The target is a conserved plasmid protein from Treponema primitia: MGYEIRFLDSALEDVDSIIVYLSQFYPSTPQKFLDALERCTVNLKNNPVMYALYPDNPAFRRVVLSDYLVFYKVDEEKSLVEIYRILHGSRNLSQNIPEQGSQ

The starting binder is a nanobody, numbered sequentially along its chain: QVQLQESGGGLVQAGGSLRLSCAASGGASYLKLMAWFRQAPGKAREFAAGIDLTDGTTDYEDSVKGRFTISRDNAKNTMYLQMNSLKPEDTAVYYCAASYILLGDTISSPGEYHYWGKGTQVTVSS

The predicted pose of the binder on its target:
């Protein structure tokens, strides 16, 4: 029994955008991304601190999934992993990381 | 963005049948899980039936087994719930739910689903 995984709305919007974009290529391309994301969530349930802190903002941890970066936080009190964003590695990360807030 | 639209709800007498539909759009061909949940007035939303779209595996809440059948269109973008032998206890708003990935261990958990429809009312009169 491990942590609960929660995608914030911003991360779900990121996934939707990635699927639309990758659908322009081979049909297997979006599926490969989704399979990798699923494996990532299994790893996070079992070991939420498996991946390194993000140096530019250590409130986040970062997973590399091919060309994409998954940004997440761990709430140990709630046994919860919150996935905030999933961004292409070429994007300006300082402008795209959600502001940390109570809501 | 995935959008889910339910239809087929309505008023039916006990013992009757209804068929609910859930049309999925916007990246829907990559969905892995779809399910029907229901919520009666004053009650928590509860699982009714679910399907793993990759292999066709289904699961049902005990009170609907043998009466409800979940299925999908060959095009894989529309899910159905055939509801037979309806009882007044089946009266609820029925919600379609979907997800691209499996997060946990069971398809009966609402936390497994990221996308939800607006719901369709089913009312079973005695």
């Amino acid at each position: 029994m491990g942590y609960e995984i929660r995608f914030l709305d911003s991360a779900l919007e990121d996934v939707d955008s990635i699927i639309v974009y990758l659908s322009q290529f081979y049909p297997s391309t979006p599926q490969k991304f989704l399979d990798a994301l699923e494996r990532c969530t299994v790893n996070l349930k079992n070991n939420p601190v498996m991946y390194a802190l993000y140096p530019d903002n250590p409130a986040f941890r970062r997973v590399v999934l091919s060309d994409y970066l998954v940004f997440y936080k761990v709430d140990e009190e709630k046994s919860l992993v919150e996935i905030y964003r999933i961004l292409h590695g070429s994007r300006n990360l300082s402008q795209n990381i959600p502001e940390q807030g109570s809501q | 963005q995935v959008q889910l639209q339910e239809s087929g709800g309505g008023l039916v007498q006990a013992g009757g049948s209804l068929r609910l539909s859930c049309a999925a759009s916007g990246g829907a061909s990559y969905l892995k899980l779809m399910a029907w949940f229901r919520q009666a007035p004053g009650k928590a939303r509860e699982f009714a039936a679910g399907i793993d779209l990759t292999d066709g595996t289904t699961d049902y809440e005990d009170s609907v087994k043998g009466r409800f059948t979940i299925s999908r269109d060959n095009a894989k973008n529309t899910m159905y719930l055939q509801m037979n032998s309806l009882k007044p206890e089946d009266t609820a708003v029925y919600y379609c739910a979907a997800s691209y990935i499996l997060l946990g261990d069971t398809i009966s958990s609402p936390g497994e689903y990221h996308y939800w429809g607006k719901g369709t009312q089913v009312t079973v009169s005695s």

The site is a hydrophobic patch on the target, formed by helical Leu12, Val15, Ile19, Leu34 and Leu37 and strand residues Ile5 and Phe7, with Asp16, Glu38 and Lys45 supplying charge. The binder covers it mainly with CDR3, while Tyr30 in CDR1 and framework Gln1 also make contact. Every structure and outcome here reflects how a prediction sees the interface, and none is a laboratory result.

Should p.Ile101Pro and p.Leu103Ile be adopted in CDR3, the target is predicted to be held more weakly than by the starting design. Ile101 nestles among target Phe7, Leu34, Leu37 and Glu38, whereas proline only grazes Glu38. Ile103 keeps target Ile5 and reaches Phe7, but gives up Thr41 and a backbone hydrogen bond to Lys45. Binder Leu102 picks up Phe7, Leu37 and Thr41, apparently without making up the loss.

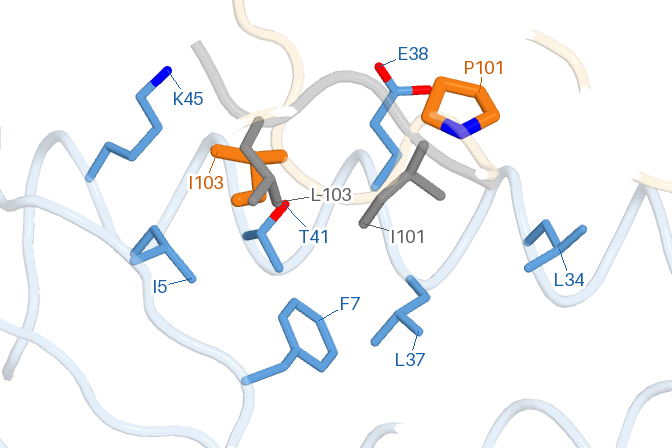
Changes p.Ile101Pro and p.Leu103Ile near target Phe7, Leu34 and Thr41, with old side chains gray, new ones orange and target residues blue. Each close-up shows one of several predicted models, with close polar atoms joined by dashes; the text follows the consensus of the predictions, so the two can differ.

For p.Tyr30Val, p.Lys32Asp and p.Tyr115Lys, predicted binding deteriorates sharply, and no reliable complex emerges. Tyr30 normally rests against target Ile19 and Pro30 and hydrogen-bonds to the backbone of Pro27, while Tyr115 in CDR3 bonds to target Asp16. Aspartate at 32 may also repel nearby target Glu38, but the effects cannot be separated.

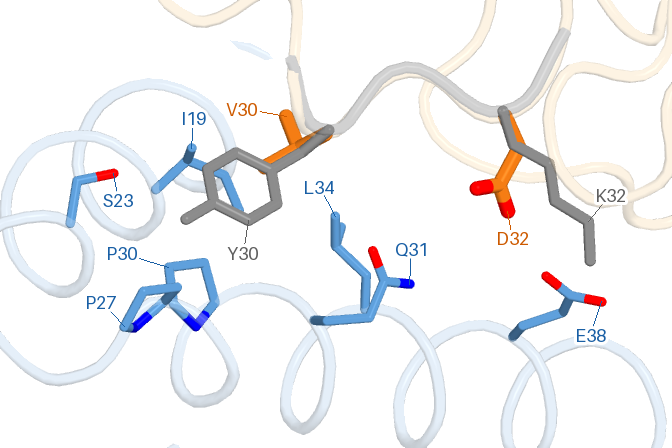
Changes p.Tyr30Val and p.Lys32Asp laid onto the earlier pose, near target Ile19, Pro30 and Glu38.

The pair p.Tyr100Val and p.Ile101Tyr appears to impair predicted binding. Tyr100 in CDR3 spans target Val15, Ile19 and Leu34, but the shorter valine reaches only Leu34. Tyr101 merely brushes target Glu38, perhaps because its hydroxyl suits the hydrophobic patch poorly.

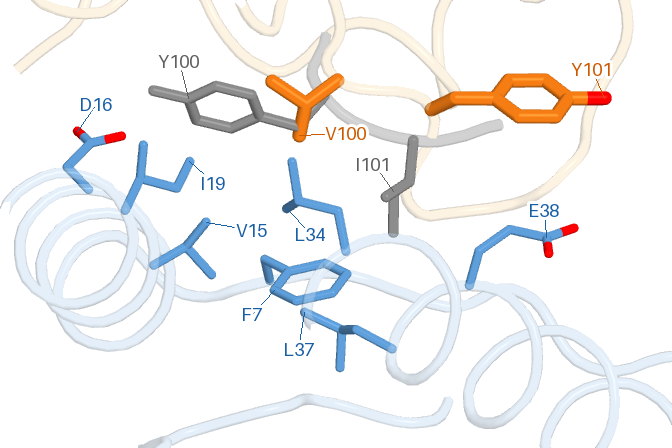
Changes p.Tyr100Val and p.Ile101Tyr near target Phe7, Val15, Ile19 and Leu34.

With p.Tyr100Lys, p.Leu103Val and p.Pro110Glu, the binder is expected to hold the target about as firmly. Lys100 keeps target Ile19 and forms a salt bridge with Asp16, which may offset the lost ring. Val103 retains target Ile5 and Thr41 without the bond to Lys45, and position 110 makes no lasting contact either way.

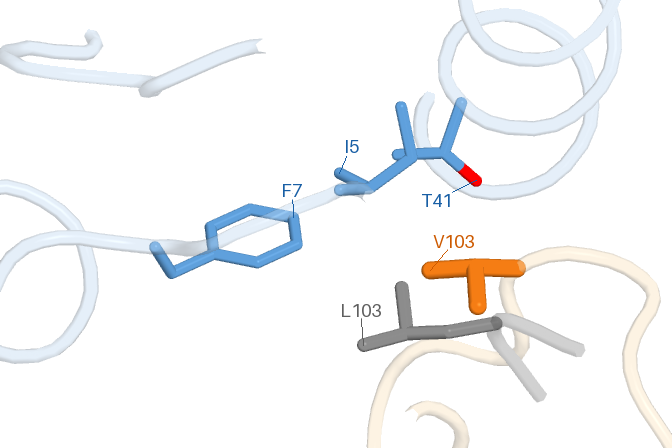
Change p.Leu103Val beside target Ile5, Phe7 and Thr41.

Should p.Ile101Phe and p.Leu103Ile be adopted, the modelled hold stays about the same. Phenylalanine keeps all of Ile101's partners, and Ile103 again lies against target Ile5 and Phe7. Since isoleucine is tolerated here, proline is the likelier cause of the first variant's decline.

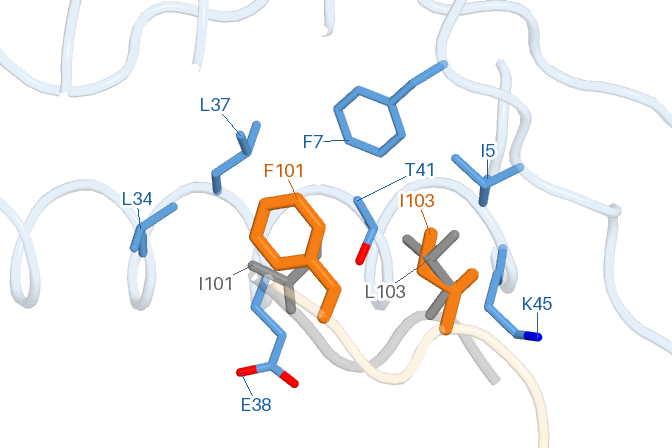
Changes p.Ile101Phe and p.Leu103Ile among target Ile5, Phe7, Leu34 and Leu37.

For p.Lys32Tyr, p.Tyr100Leu and p.Leu102Tyr, computed binding falls steeply, leaving no dependable placement. The variant removes Tyr100's broad ring and adds bulk at positions that only skim target Glu38. Lost packing and crowding are both plausible causes.

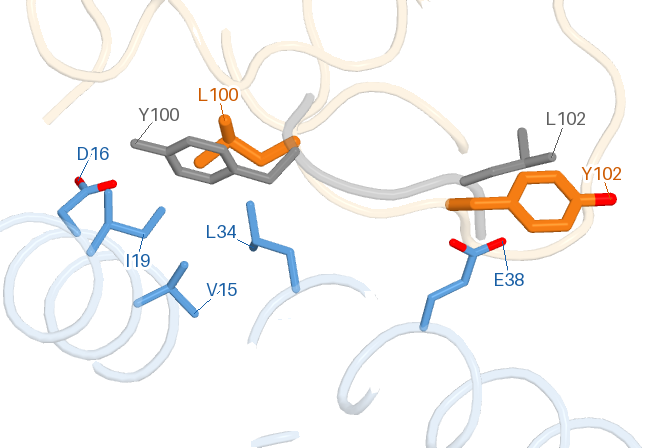
Changes p.Tyr100Leu and p.Leu102Tyr near target Val15, Ile19, Leu34 and Glu38.

Together, p.Tyr100Val, p.Ile101Phe and p.Leu102Ile appear to weaken modelled binding. Phe101 again fills its place, and Ile102 makes a backbone hydrogen bond to target Glu38. Val100 once more misses target Val15 and Ile19, making it the main suspect. The starting design remains the best design so far.

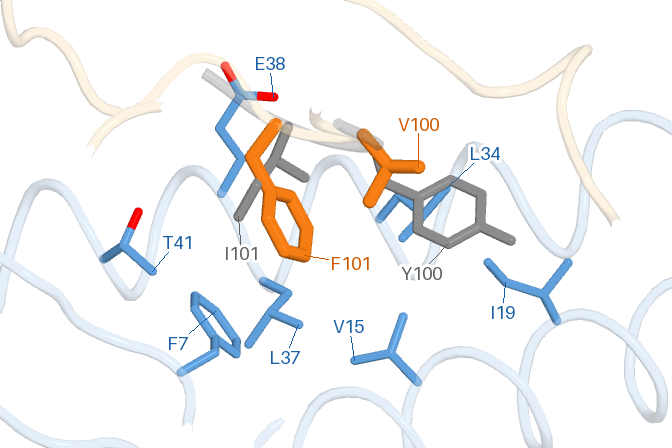
Changes p.Ile101Phe and p.Tyr100Val near target Phe7, Val15, Ile19 and Leu34.

With p.His114Asn alone, the binder is predicted to hold the target more firmly. The smaller CDR3 side chain keeps target Leu12 but leaves Phe7, and binder Leu103 loses target Ile5 and Lys45. These contacts do not explain the gain. The change is carried forward.

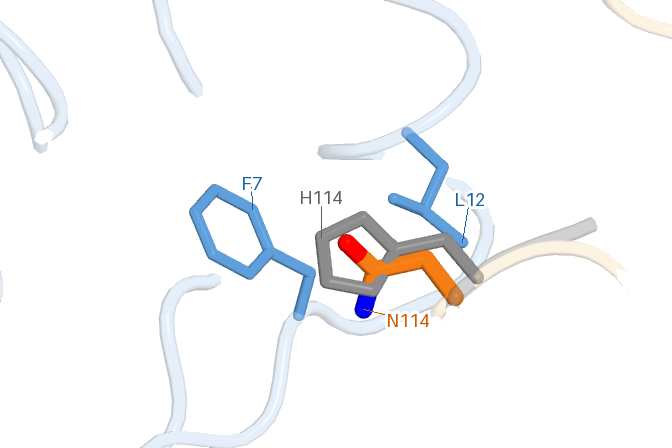
Change p.His114Asn beside target Phe7 and Leu12.

Should p.Ser29Gly and p.Leu102Pro be added, the target is expected to be held more weakly. Position 29 in CDR1 has no persistent contact before or after. In the best design so far, Leu102 makes a backbone hydrogen bond to target Glu38. Proline touches Glu38 but has no amide hydrogen to donate, which may account for the decline.

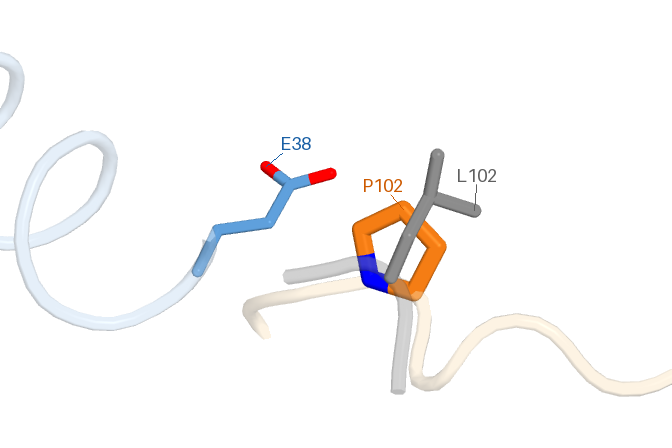
Change p.Leu102Pro beside target Glu38.

For p.Leu103Glu, p.Asn114Glu and p.Tyr115Pro, predicted binding deteriorates greatly, and the complex becomes uncertain. Negative charges replace side chains that lie against target Phe7, Thr41 and Leu12, probably a poor match for this largely nonpolar surface. Proline also removes Tyr115's bond to target Asp16.

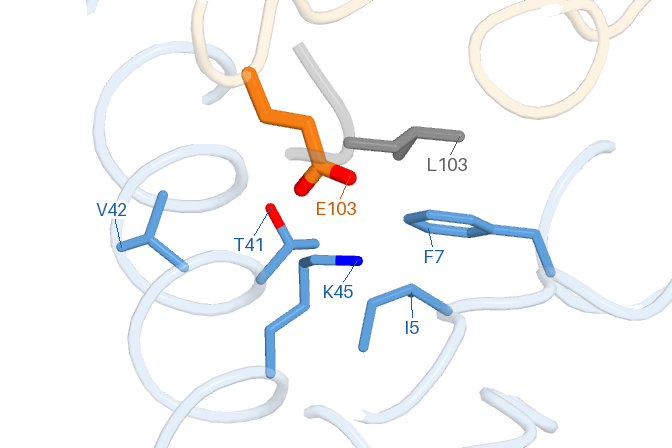
Change p.Leu103Glu laid onto the earlier pose, near target Ile5, Phe7 and Thr41.

The combination of p.Tyr30Phe, p.Lys32Thr and p.Asp105Ser appears to impair computed binding severely. Phe30 keeps target Ile19 and Pro30 and adds Leu34, but lacks the bond to Pro27. The salt bridges from binder Lys32 to target Glu38 and from binder Asp105 to target Lys45 also vanish. Packing alone seems unable to replace these polar links.

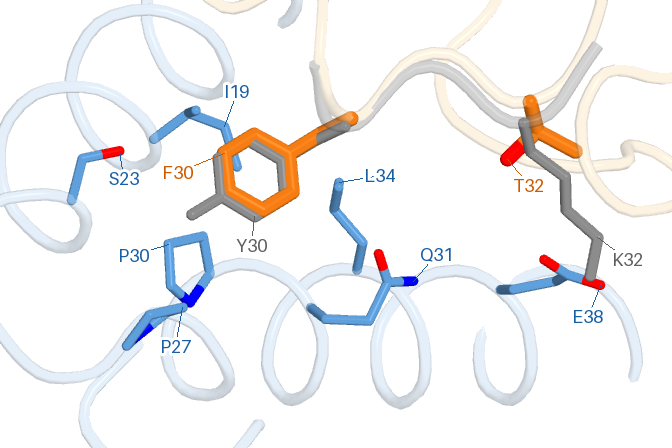
Changes p.Tyr30Phe and p.Lys32Thr near target Ile19, Pro27, Pro30 and Glu38.

With p.Gly104Glu and p.Glu112Asn in CDR3, the modelled hold on the target is firmer. Glycine scarcely meets target Lys45, whereas glutamate forms a salt bridge with it. Binder Leu103 regains target Ile5 and Lys45, though binder Lys32 loses its bridge to Glu38. Position 112 has no stable contact, but shedding its charge could also help near an acidic surface. Both changes are kept.

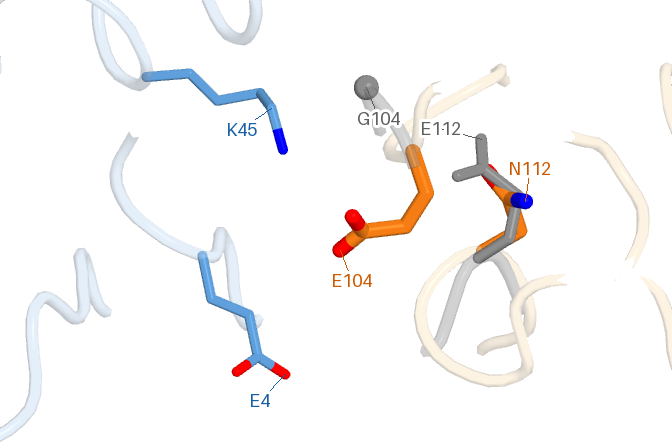
Changes p.Gly104Glu and p.Glu112Asn with target Glu4 and Lys45.

Should p.Tyr100Asn and p.Tyr115Asn be adopted, the predicted hold is far weaker, with no trustworthy binding arrangement. In the best design so far, both tyrosines hydrogen-bond to target Asp16, and between them they cover Leu12, Val15, Ile19 and Leu34. Asparagine is probably too short and polar to do both jobs.

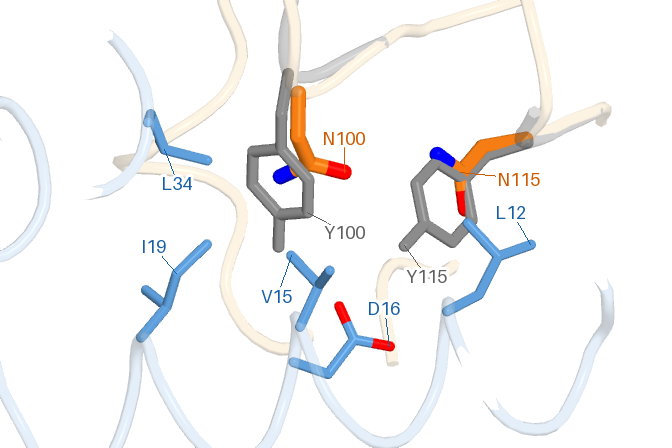
Changes p.Tyr100Asn and p.Tyr115Asn laid onto the earlier pose, near target Leu12, Asp16 and Ile19.

For p.Tyr100Arg, p.Leu102Ser and p.Glu104Asp, predicted binding is essentially unchanged. Arginine, much like lysine earlier, pairs with target Asp16 while lying along Ile19 and Leu34. Ser102 keeps the backbone bond to target Glu38, so that bond does not require leucine. The shorter Asp104 loses the bridge to target Lys45, while binder Lys32 regains Glu38. These changes are not kept.

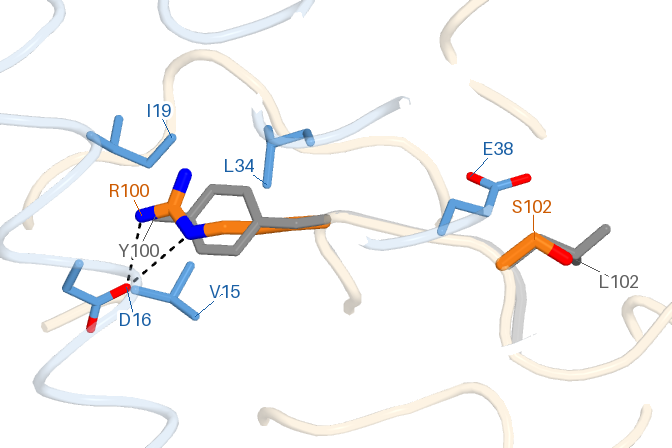
Changes p.Tyr100Arg and p.Leu102Ser near target Asp16, Ile19, Leu34 and Glu38.

On its own, p.Leu103Gly appears to impair modelled binding greatly. Leucine's contacts with target Ile5, Phe7, Thr41 and Lys45 give way to a faint touch on Glu38. Binder residues 101, 102 and 104 lose contacts too, suggesting that a side chain at 103 anchors this whole stretch of CDR3.

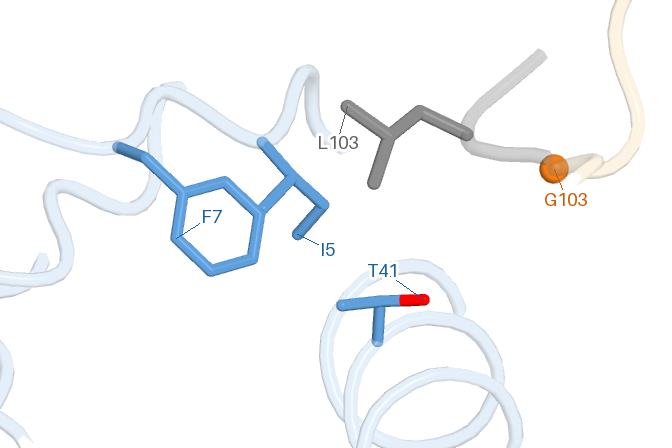
Change p.Leu103Gly beside target Ile5, Phe7 and Thr41.

With p.Tyr100Thr and p.Tyr115Leu, the binder is expected to hold the target much less firmly, and its position is unresolved. Threonine probably lacks the reach of Tyr100, and the leucine side chain cannot hydrogen-bond to target Asp16. Neither change is isolated.

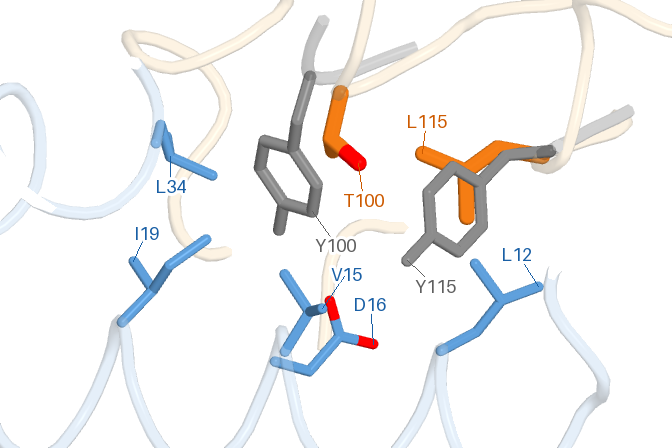
Changes p.Tyr100Thr and p.Tyr115Leu laid onto the earlier pose, near target Leu12, Asp16 and Ile19.

Should p.Gly27Met, p.Leu103Met and p.Gly111Arg be adopted, the target is predicted to be held more tightly. Met27 in CDR1 reaches target Ile19 and Val20, and Arg111 in CDR3 forms a salt bridge with target Glu4, where neither glycine made steady contact. Met103 keeps target Ile5, Phe7 and Thr41, though not the bond to Lys45, and binder Lys32 again pairs with Glu38. The wider footprint plausibly explains the gain, and all three changes go forward.

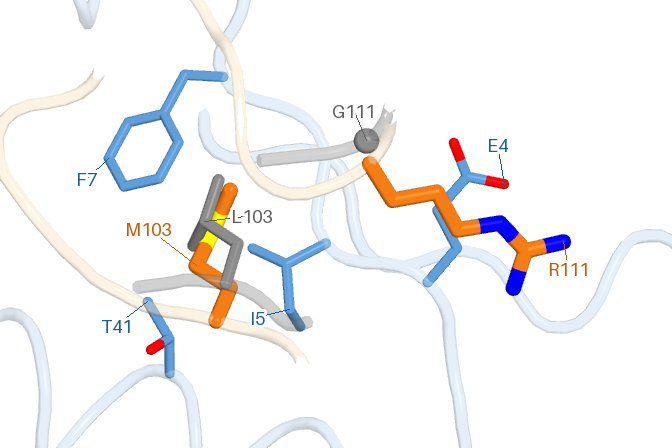
Changes p.Leu103Met and p.Gly111Arg near target Glu4, Ile5, Phe7 and Thr41.

For p.Tyr30Ser, computed binding deteriorates relative to the best design so far. Serine keeps target Ile19 but loses Pro30 and the bond to Pro27, and binder Lys32 lets go of Glu38. This single change shows that Tyr30 contributes, probably through its size and reach.

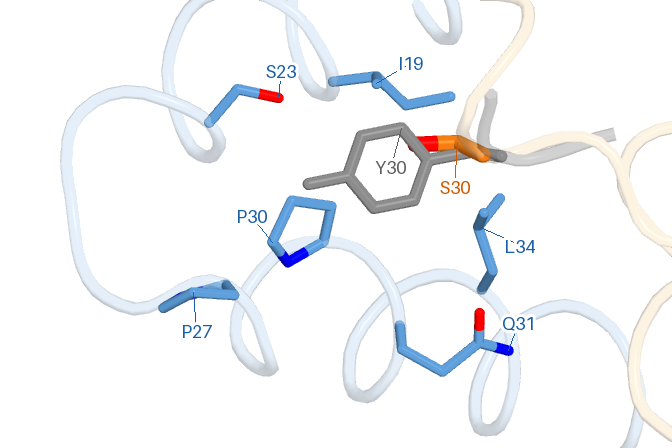
Change p.Tyr30Ser near target Ile19, Pro27 and Pro30.

The change p.Ile101Leu appears to have little effect on predicted binding. Leucine meets the same target Phe7, Leu34, Leu37 and Glu38, suggesting that the exact branching matters little. Isoleucine stays.

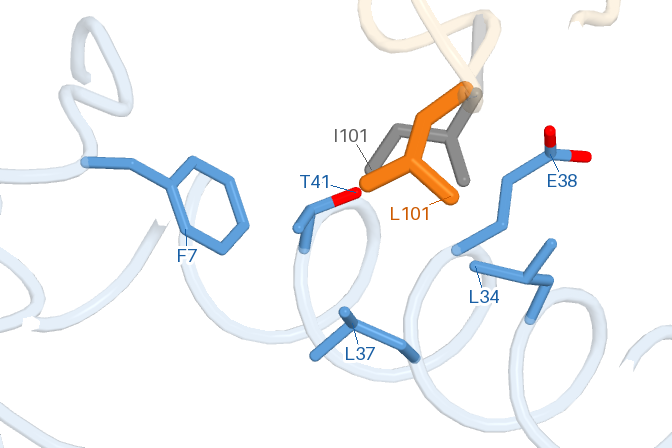
Change p.Ile101Leu among target Phe7, Leu34, Leu37 and Glu38.

The best design overall carries p.Gly27Met, p.Leu103Met, p.Gly104Glu, p.Gly111Arg, p.Glu112Asn and p.His114Asn. It has a confidently modelled interface and is predicted to bind far better than the start: QVQLQESGGGLVQAGGSLRLSCAASGMASYLKLMAWFRQAPGKAREFAAGIDLTDGTTDYEDSVKGRFTISRDNAKNTMYLQMNSLKPEDTAVYYCAASYILMEDTISSPRNYNYWGKGTQVTVSS

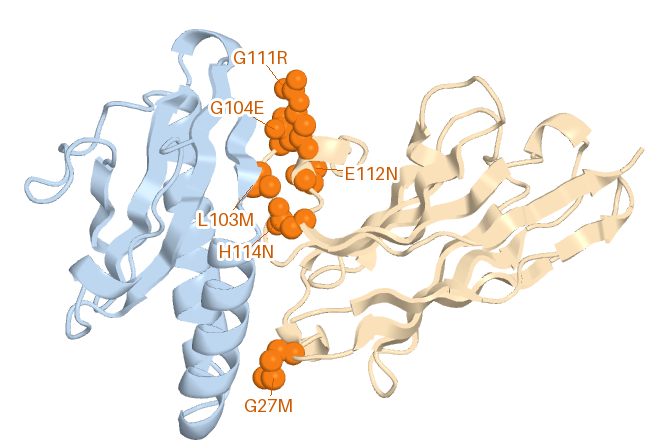
The whole final complex, with the target pale blue, the binder pale orange and side chains that differ from the start as orange spheres.

Against this target, the predictions favor a hydrophobic CDR3 center ringed by polar links. Binder position 101 suits isoleucine, leucine or phenylalanine against target Phe7, Leu34 and Leu37. Position 103 suits a nonpolar side chain such as methionine or leucine against target Ile5, Phe7 and Thr41. Position 100 suits tyrosine, with lysine or arginine apparently tolerated, as all can reach both target Ile19 and Asp16. Tyrosine is worth keeping at 30 and probably at 115, although the latter is never replaced alone, and asparagine is preferred to histidine at 114.

Around the edge, the favored design sets binder Lys32, Glu104 and Arg111 against target Glu38, Lys45 and Glu4 respectively, and Met27 against target Ile19 and Val20. The clearest things to avoid are glycine at 103 and serine at 30. Variants with several changes also argue against shorter side chains at 100, proline or tyrosine at 101, proline at 102, negative charge over the hydrophobic patch, and removing several polar links at once.